Interviewer: The nanobody covers a largely hydrophobic patch of strands, edged by loops and a helix, on a restriction endonuclease type IV Mrr domain-containing protein from Candidatus Bathyarchaeota archaeon.

The target is: MSIRRSRTQPYEKGRGFEYKVKRHLEGVGYTVFRSGGSRGPADLVAIKRDEVLLIQCRLHGYLNPKRRERLRVLAGNLGARAILAYREGRRLTLEVIWGGGGGGGR

The starting nanobody is: QVQLVESGGGLVQPGGSLRLSCVASGFTISNSIINWFRQAPGKEREFVAGVIVSVGSTYYADSVKGRFTVSRDDAKNTVYLQMNSLKPEDTGVYYCKRGKGKYGPSLWGQGTQVTVSS

How do they meet?

Designer: The structures and every gain or loss in binding come from computation, not experiment. With sequential numbering, binder Ile33 in CDR1, Ile52 and Tyr59 in CDR2, and framework Phe47 cover the patch. In CDR3, Lys97 forms a salt bridge with target Asp50.

Interviewer: That is our working design, then. What about the binder mutations p.Ile33Val and p.Lys102Pro?

Designer: Ile33 rests on target Val52 and Leu78, while Lys102 grazes target Gly76. Predicted binding is much weaker. No reliable pose emerges, so contacts cannot explain why.

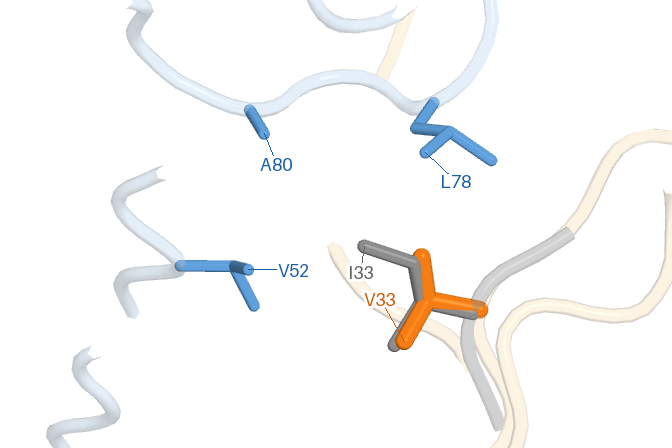
Mutation p.Ile33Val near target Val52 and Leu78, with the old side chain gray, the new orange and target residues blue. Each close-up shows one of several predicted models, with close polar atoms joined by dashes; the text counts only contacts that most of the models share.

Interviewer: And p.Ser32Asp, p.Ile33Val, p.Tyr59Asn and p.Lys100Gly?

Designer: Beside Ile33, Ser32 skims target Leu78. Tyr59 lies against target Phe33 and Val45, and Lys100 shares a backbone hydrogen bond with target Gly79. This is a far poorer predicted binder, with no dependable placement. Losing the aromatic ring may contribute.

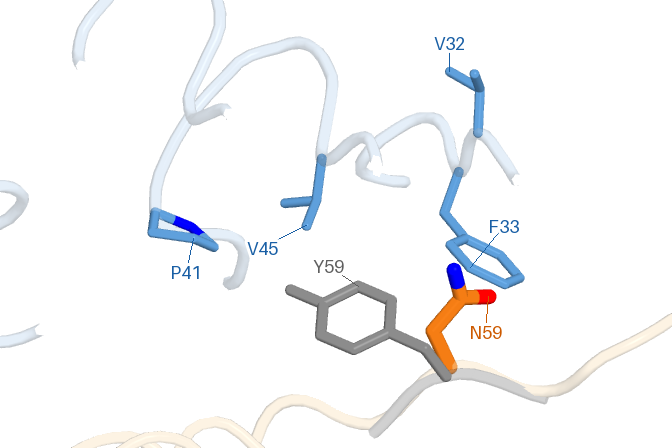
Mutation p.Tyr59Asn, overlaid on the earlier pose, near target Phe33 and Val45.

Interviewer: What about p.Asn31Asp with p.Ile52Pro?

Designer: Asn31 brushes target Asn77 and Leu78, and Ile52 contacts target Pro41 and Leu78. The pair is predicted to impair binding severely. The pose is uncertain, though proline might distort CDR2.

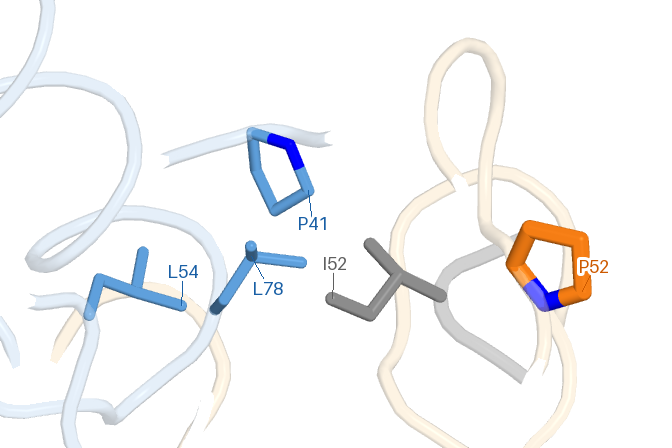
Mutation p.Ile52Pro, overlaid on the earlier pose, near target Pro41 and Leu78.

Interviewer: Take p.Ser32Asp, p.Ser54Thr, p.Tyr59Met and p.Lys100Leu.

Designer: Both serines lightly touch the target helix, Tyr59 covers the strands, and Lys100 bonds to target Gly79. Predicted binding is weaker. Without a trustworthy pose, the cause stays open.

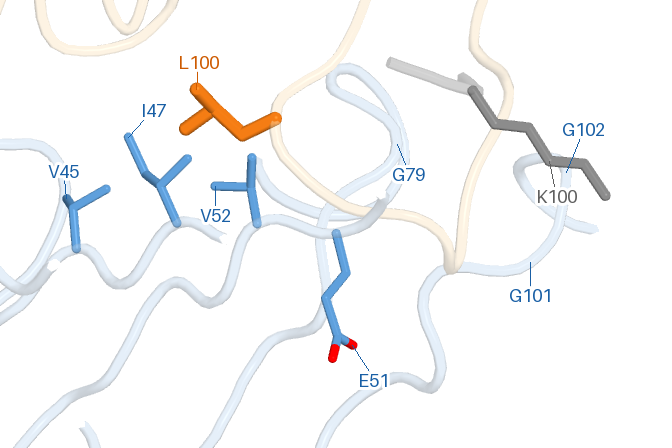
Mutation p.Lys100Leu, overlaid on the earlier pose, near target Val52 and Gly79.

Interviewer: How do p.Asn31Ser, p.Ile52Val, p.Tyr59Leu and p.Lys102Tyr fare?

Designer: Asn31 and Lys102 skim the helix, while Ile52 and Tyr59 sit on the hydrophobic patch. The set is predicted to be very damaging. No clear pose results; the smaller residues at 52 and 59 may cover the patch less well.

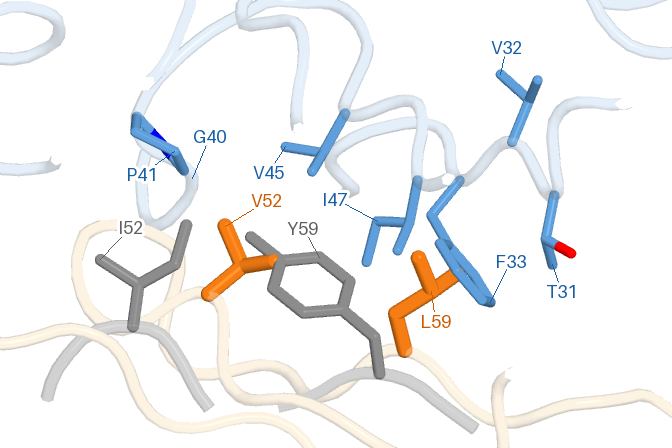
Mutations p.Tyr59Leu and p.Ile52Val, overlaid on the earlier pose, near target Phe33 and Pro41.

Interviewer: And p.Asn31Trp, p.Ser54Phe and p.Tyr59Ile?

Designer: Asn31 and Ser54 just reach target Leu78, and Tyr59 meets target Phe33. Predicted binding is far weaker, with the placement unresolved. Either bulk beside the helix or the lost tyrosine could matter.

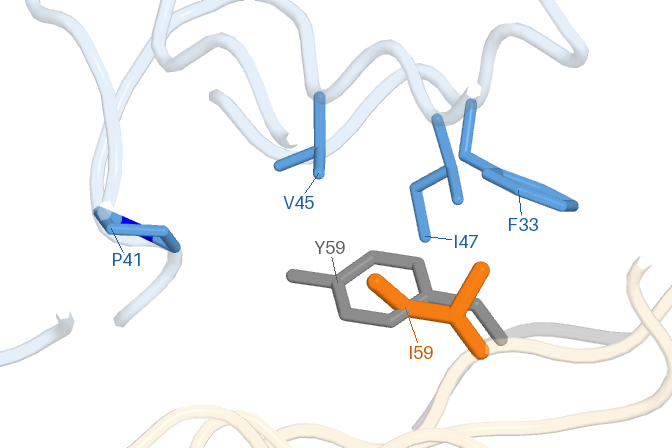
Mutation p.Tyr59Ile near target Phe33 and Val45.

Interviewer: What happens with p.Ile52Leu, p.Ser54Tyr and p.Gly99Glu?

Designer: All three original residues touch target Leu78, only Ile52 firmly. The variant is a much poorer predicted binder. It has no settled pose, so crowding around that leucine is only a guess.

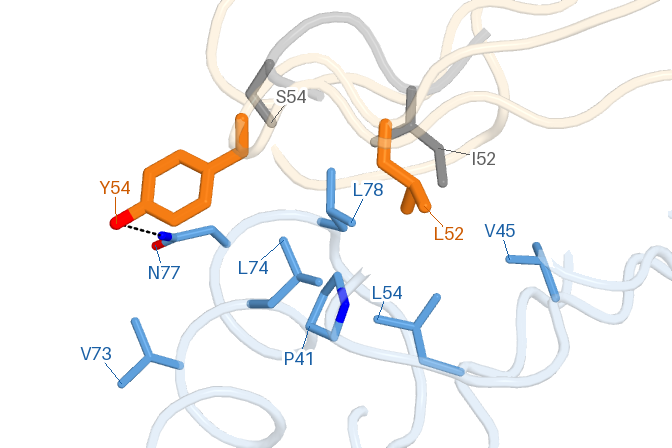
Mutations p.Ile52Leu and p.Ser54Tyr near target Pro41, Leu74 and Leu78.

Interviewer: Consider p.Ile33Trp with p.Tyr59Leu.

Designer: Ile33 covers target Val52 and Leu78, and Tyr59 covers target Phe33 and Val45. These mutations are predicted to impair binding greatly, leaving no credible pose. Both replacements are hydrophobic, which suggests that shape matters too.

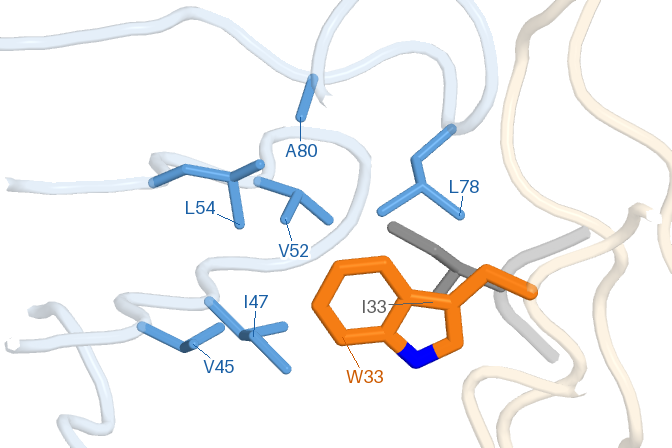
Mutation p.Ile33Trp near target Val52 and Leu78.

Interviewer: What of p.Asn31Val, p.Ile33Leu, p.Gly99Ala and p.Gly101Asp?

Designer: Ile33 is seated on the patch, and the others graze the end of the target helix. Predicted binding is much weaker. The pose is too uncertain to explain it.

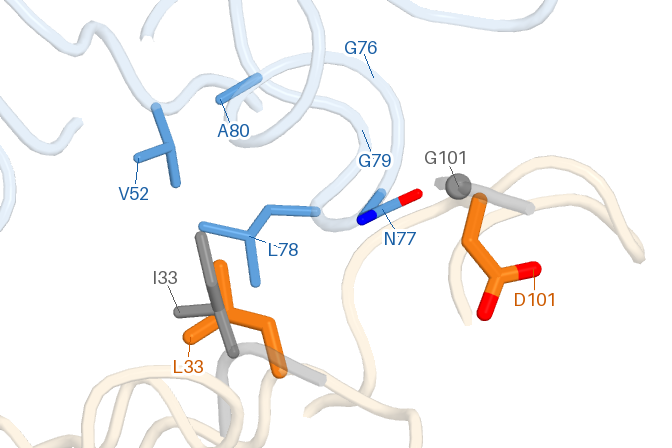
Mutations p.Ile33Leu and p.Gly101Asp near target Val52, Leu78 and Gly79.

Interviewer: And p.Gly101Thr with p.Lys102Pro?

Designer: Both original residues brush target Gly76, and Gly101 also reaches target Gly79. The pair is predicted to be tolerated, with little change, so the working design stays. Pro102 settles against target Gly76, while Thr101 only skims target Gly79. This stretch of CDR3 apparently accepts a stiffer backbone.

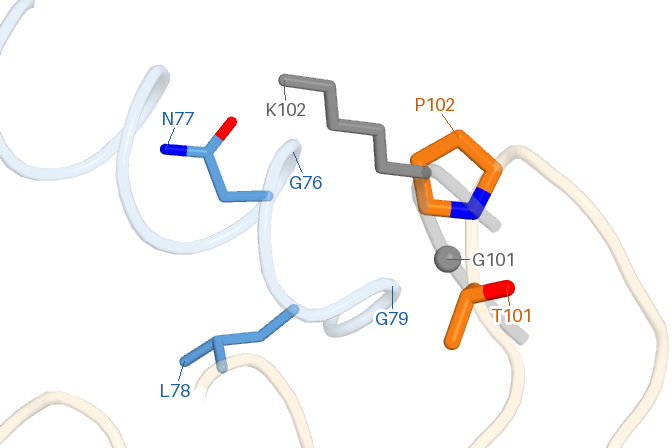
Mutations p.Lys102Pro and p.Gly101Thr near target Gly76 and Gly79.

Interviewer: How about p.Ser32Lys, p.Ser54Pro, p.Ser57Lys and p.Gly101Thr?

Designer: Ser57 hydrogen-bonds to the backbone of target Arg39, and the others make glancing contacts around the helix. The set is predicted to improve binding and becomes the working design. Pro54 now presses on target Leu78. Lys57 loses the hydrogen bond and grazes target Ser35, while Lys32 and Thr101 stay peripheral. Proline's nonpolar ring against leucine may help, but no mutation is isolated.

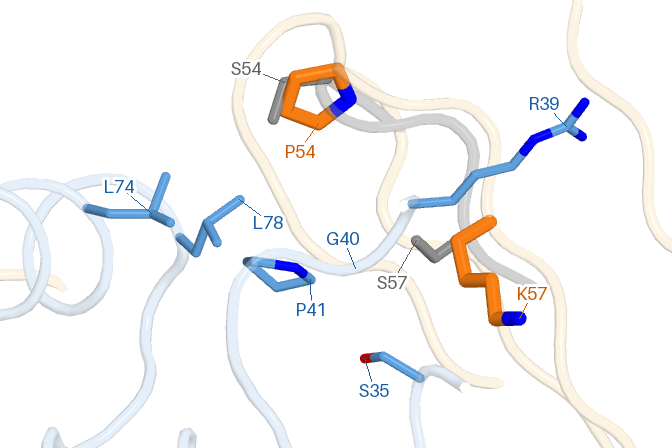
Mutations p.Ser57Lys and p.Ser54Pro near target Ser35, Arg39 and Leu78.

Interviewer: What do p.Asn35Phe, p.Gly99Phe and p.Lys102Pro do?

Designer: Asn35 in CDR1 scarcely reaches target Ile47 and Val52, Gly99 skims target Gly79, and Lys102 now lies against target Trp98. Predicted binding is much stronger, and all three enter the working design.

On the target, Phe33 and Ile47 receive the new Phe35, while Ile47, Asp50 and Val52 receive Phe99. Pro102 covers target Asn77, Leu78 and Gly79. The pose shifts: binder Val55 gains target Pro41 and Leu74, and framework Phe37 leaves target Lys48 and Arg49. The two aromatic rings plausibly bury hydrophobic surface that the small residues leave open, though the credit belongs to the set.

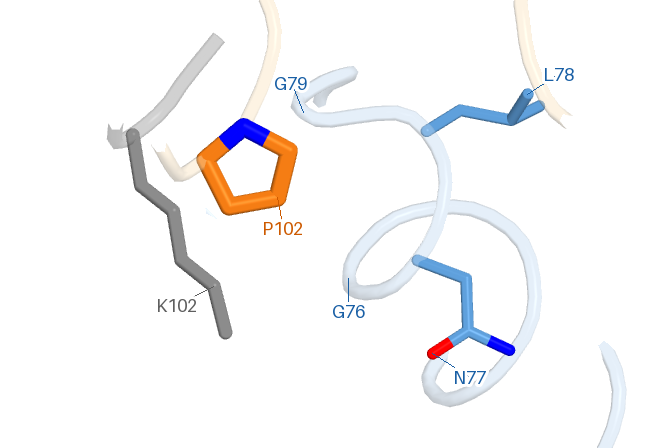
Mutation p.Lys102Pro, with the old binder overlaid on the new pose, near target Asn77, Leu78 and Gly79.

Interviewer: And p.Lys57Phe, p.Phe99Leu and p.Ser106Arg?

Designer: In this pose, Lys57 hydrogen-bonds to target Ser38 and the Ser35 backbone. Phe99 spans target Ile47, Asp50 and Val52, and Ser106 in CDR3 hydrogen-bonds to that aspartate. The variant is a far poorer predicted binder. Phe57 keeps contact without the hydrogen bonds, Leu99 misses target Ile47, and binder Lys97 loses its bond to target Arg49. Arg106 forms a salt bridge with target Asp50, apparently too little compensation.

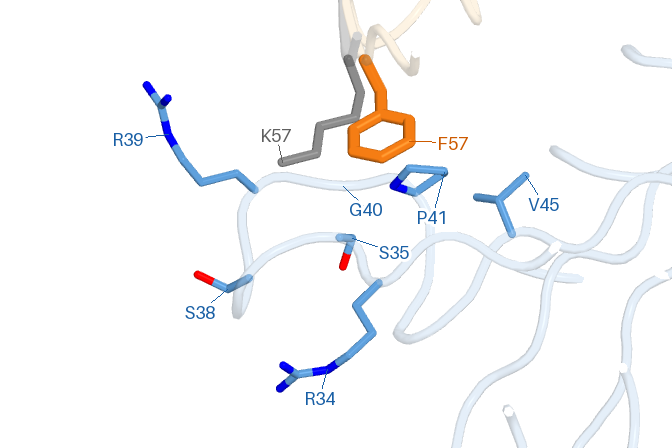
Mutation p.Lys57Phe near target Ser35, Ser38 and Pro41.

Interviewer: What about p.Ile33Val with p.Lys57Ser?

Designer: Ile33 rests on target Val52 and Leu78. Lys57, besides its hydrogen bonds, lies along target Gly40 and Pro41. The pair is predicted to be advantageous and joins the working design. Val33 keeps both partners, while the restored Ser57 only brushes the loop. Binder Asn31 gains a hydrogen bond to the backbone of target Asn77, and Phe99 reaches target Glu51.

Smaller side chains may let their neighbours settle closer. Since p.Ile33Val also appears in earlier, much poorer predicted binders, its effect may depend on its surroundings.

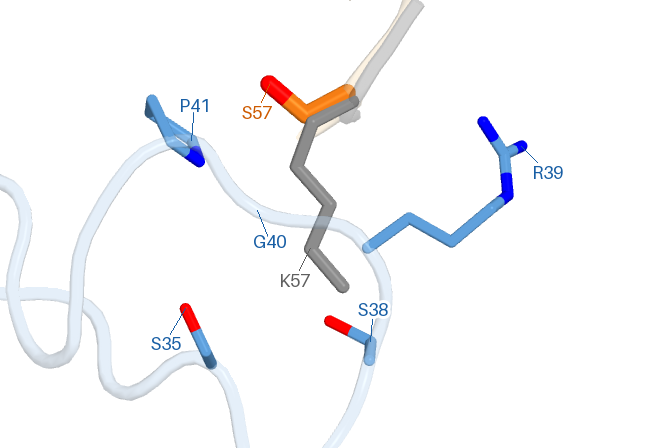
Mutation p.Lys57Ser near target Ser35, Ser38, Gly40 and Pro41.

Interviewer: Take p.Phe35Met with p.Ile52Pro.

Designer: Phe35 contacts target Phe33 and Ile47, and Ile52 bridges target Pro41, Val45 and Leu78. Predicted binding is far weaker. Met35 keeps only target Ile47, Pro52 hardly reaches target Leu78, and binder Asn31 loses its hydrogen bond. Thinner coverage of the hydrophobic centre is the likely cost.

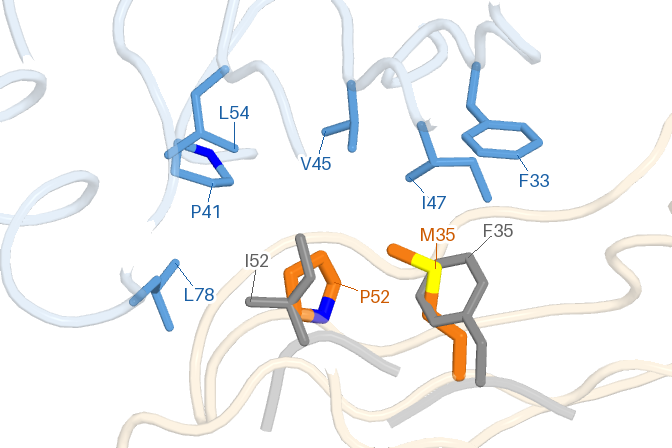
Mutations p.Ile52Pro and p.Phe35Met near target Phe33, Pro41, Ile47 and Leu78.

Interviewer: How do p.Pro54Gly, p.Ser57Leu, p.Tyr59Glu and p.Phe99Leu fare?

Designer: Pro54 sits on target Leu78, Ser57 skims target Gly40 and Pro41, Tyr59 covers target Phe33 and Val45, and Phe99 spans target Ile47 and Asp50 through Val52. The set is predicted to be highly damaging. The pose shifts, and although Leu57 meets target Ser35, Gly54 has no steady partner. Glu59 retains only target Phe33, and Leu99 only target Val52. Lost packing and a charge beside nonpolar surface could both contribute.

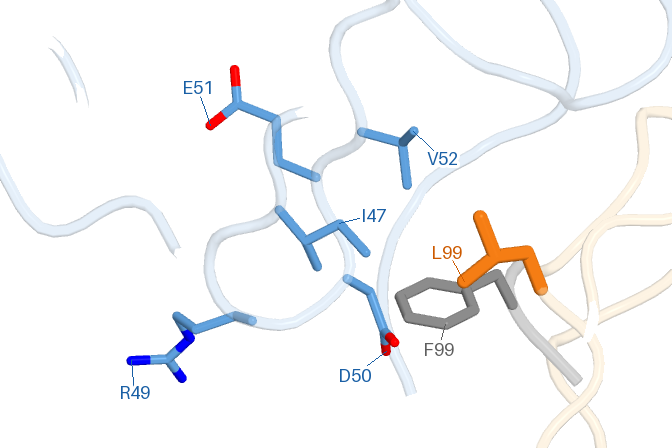
Mutation p.Phe99Leu near target Ile47, Asp50, Glu51 and Val52.

Interviewer: And p.Tyr59Phe, p.Phe99Ile and p.Ser106Arg?

Designer: Tyr59 and Phe99 start with those same contacts, and Ser106 leans on target Asp50. Together they are predicted to impair binding sharply. Phe59 preserves the tyrosine's partners and Arg106 forms its salt bridge, but Ile99 holds only target Val52. A shorter, branched side chain seems unable to match the ring's reach.

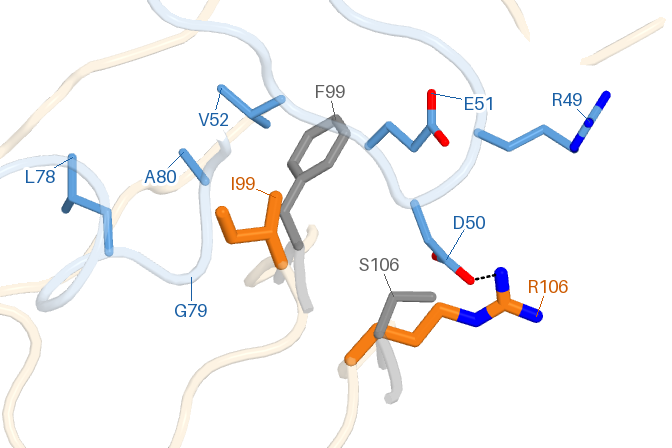
Mutations p.Phe99Ile and p.Ser106Arg near target Asp50 and Val52.

Interviewer: Consider p.Ile52Leu with p.Phe99Tyr.

Designer: Ile52 touches target Pro41, Val45 and Leu78, and Phe99 reaches from target Ile47 to Val52. This is a much poorer predicted binder. Leu52 keeps only target Pro41, Tyr99 loses target Ile47, and binder Phe35 leaves target Phe33. The fit may be too close for a moved branch or an added hydroxyl.

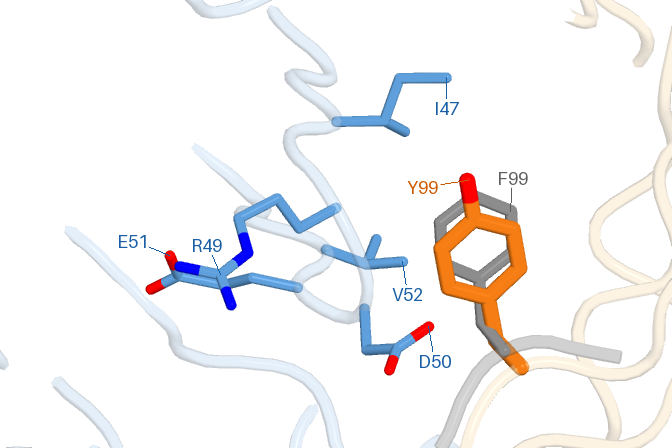
Mutation p.Phe99Tyr near target Ile47, Asp50 and Val52.

Interviewer: What happens with p.Ile52Gly, p.Tyr59His and p.Phe99Trp?

Designer: Ile52 and Tyr59 share target Val45, and Phe99 lies across target Ile47 and the Asp50 turn. Predicted binding is much weaker. In a shifted pose, Gly52 and His59 both miss target Val45. Trp99 gains a hydrogen bond to the backbone of target Leu78 but loses target Ile47. The lost hydrophobic contact probably outweighs that bond.

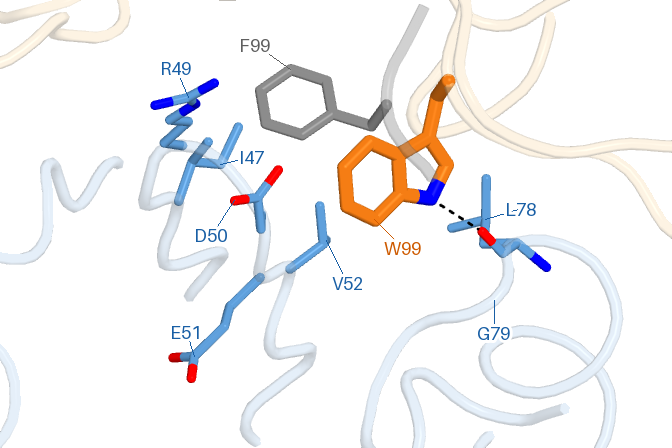
Mutation p.Phe99Trp near target Ile47, Val52 and Leu78.

Interviewer: Which design is best overall?

Designer: The working design carrying p.Ser32Lys, p.Ile33Val, p.Asn35Phe, p.Ser54Pro, p.Gly99Phe, p.Gly101Thr and p.Lys102Pro. It is a far better predicted binder than the start, with a confidently modelled interface.

Its sequence is: QVQLVESGGGLVQPGGSLRLSCVASGFTISNKVIFWFRQAPGKEREFVAGVIVPVGSTYYADSVKGRFTVSRDDAKNTVYLQMNSLKPEDTGVYYCKRFKTPYGPSLWGQGTQVTVSS

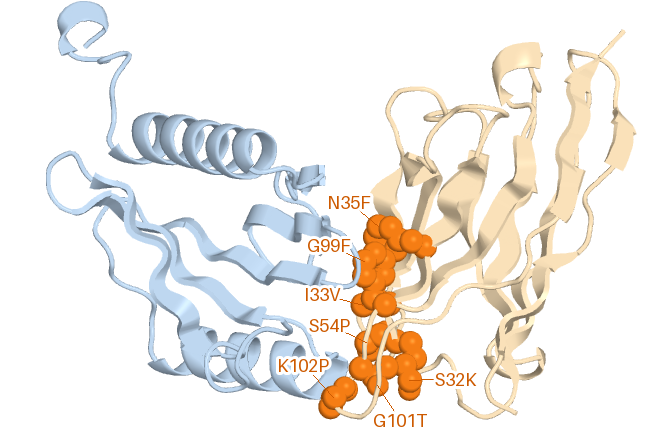
The final complex, with the target pale blue, the binder pale orange and side chains that differ from the start as orange spheres.

Interviewer: What does this target want from a binder?

Designer: The predictions favor closely fitted hydrophobic coverage. Aromatic rings at binder positions 35, 59 and 99 cover the target strands, with phenylalanine at 99 reaching target Ile47 where its replacements do not. Binder Val33 and Ile52 link the strands to target Leu78, while compact Pro54, Val55 and Pro102 fit against the helix. At the rim, binder Asn31, Lys97 and Lys100 hydrogen-bond to the target backbone, and a small serine suffices at 57.

The predictions disfavor variants that reshape Ile52, replace those rings, or give up packing while gaining a salt bridge or hydrogen bond. Because the mutations come in groups, each preference at a single position remains an inference.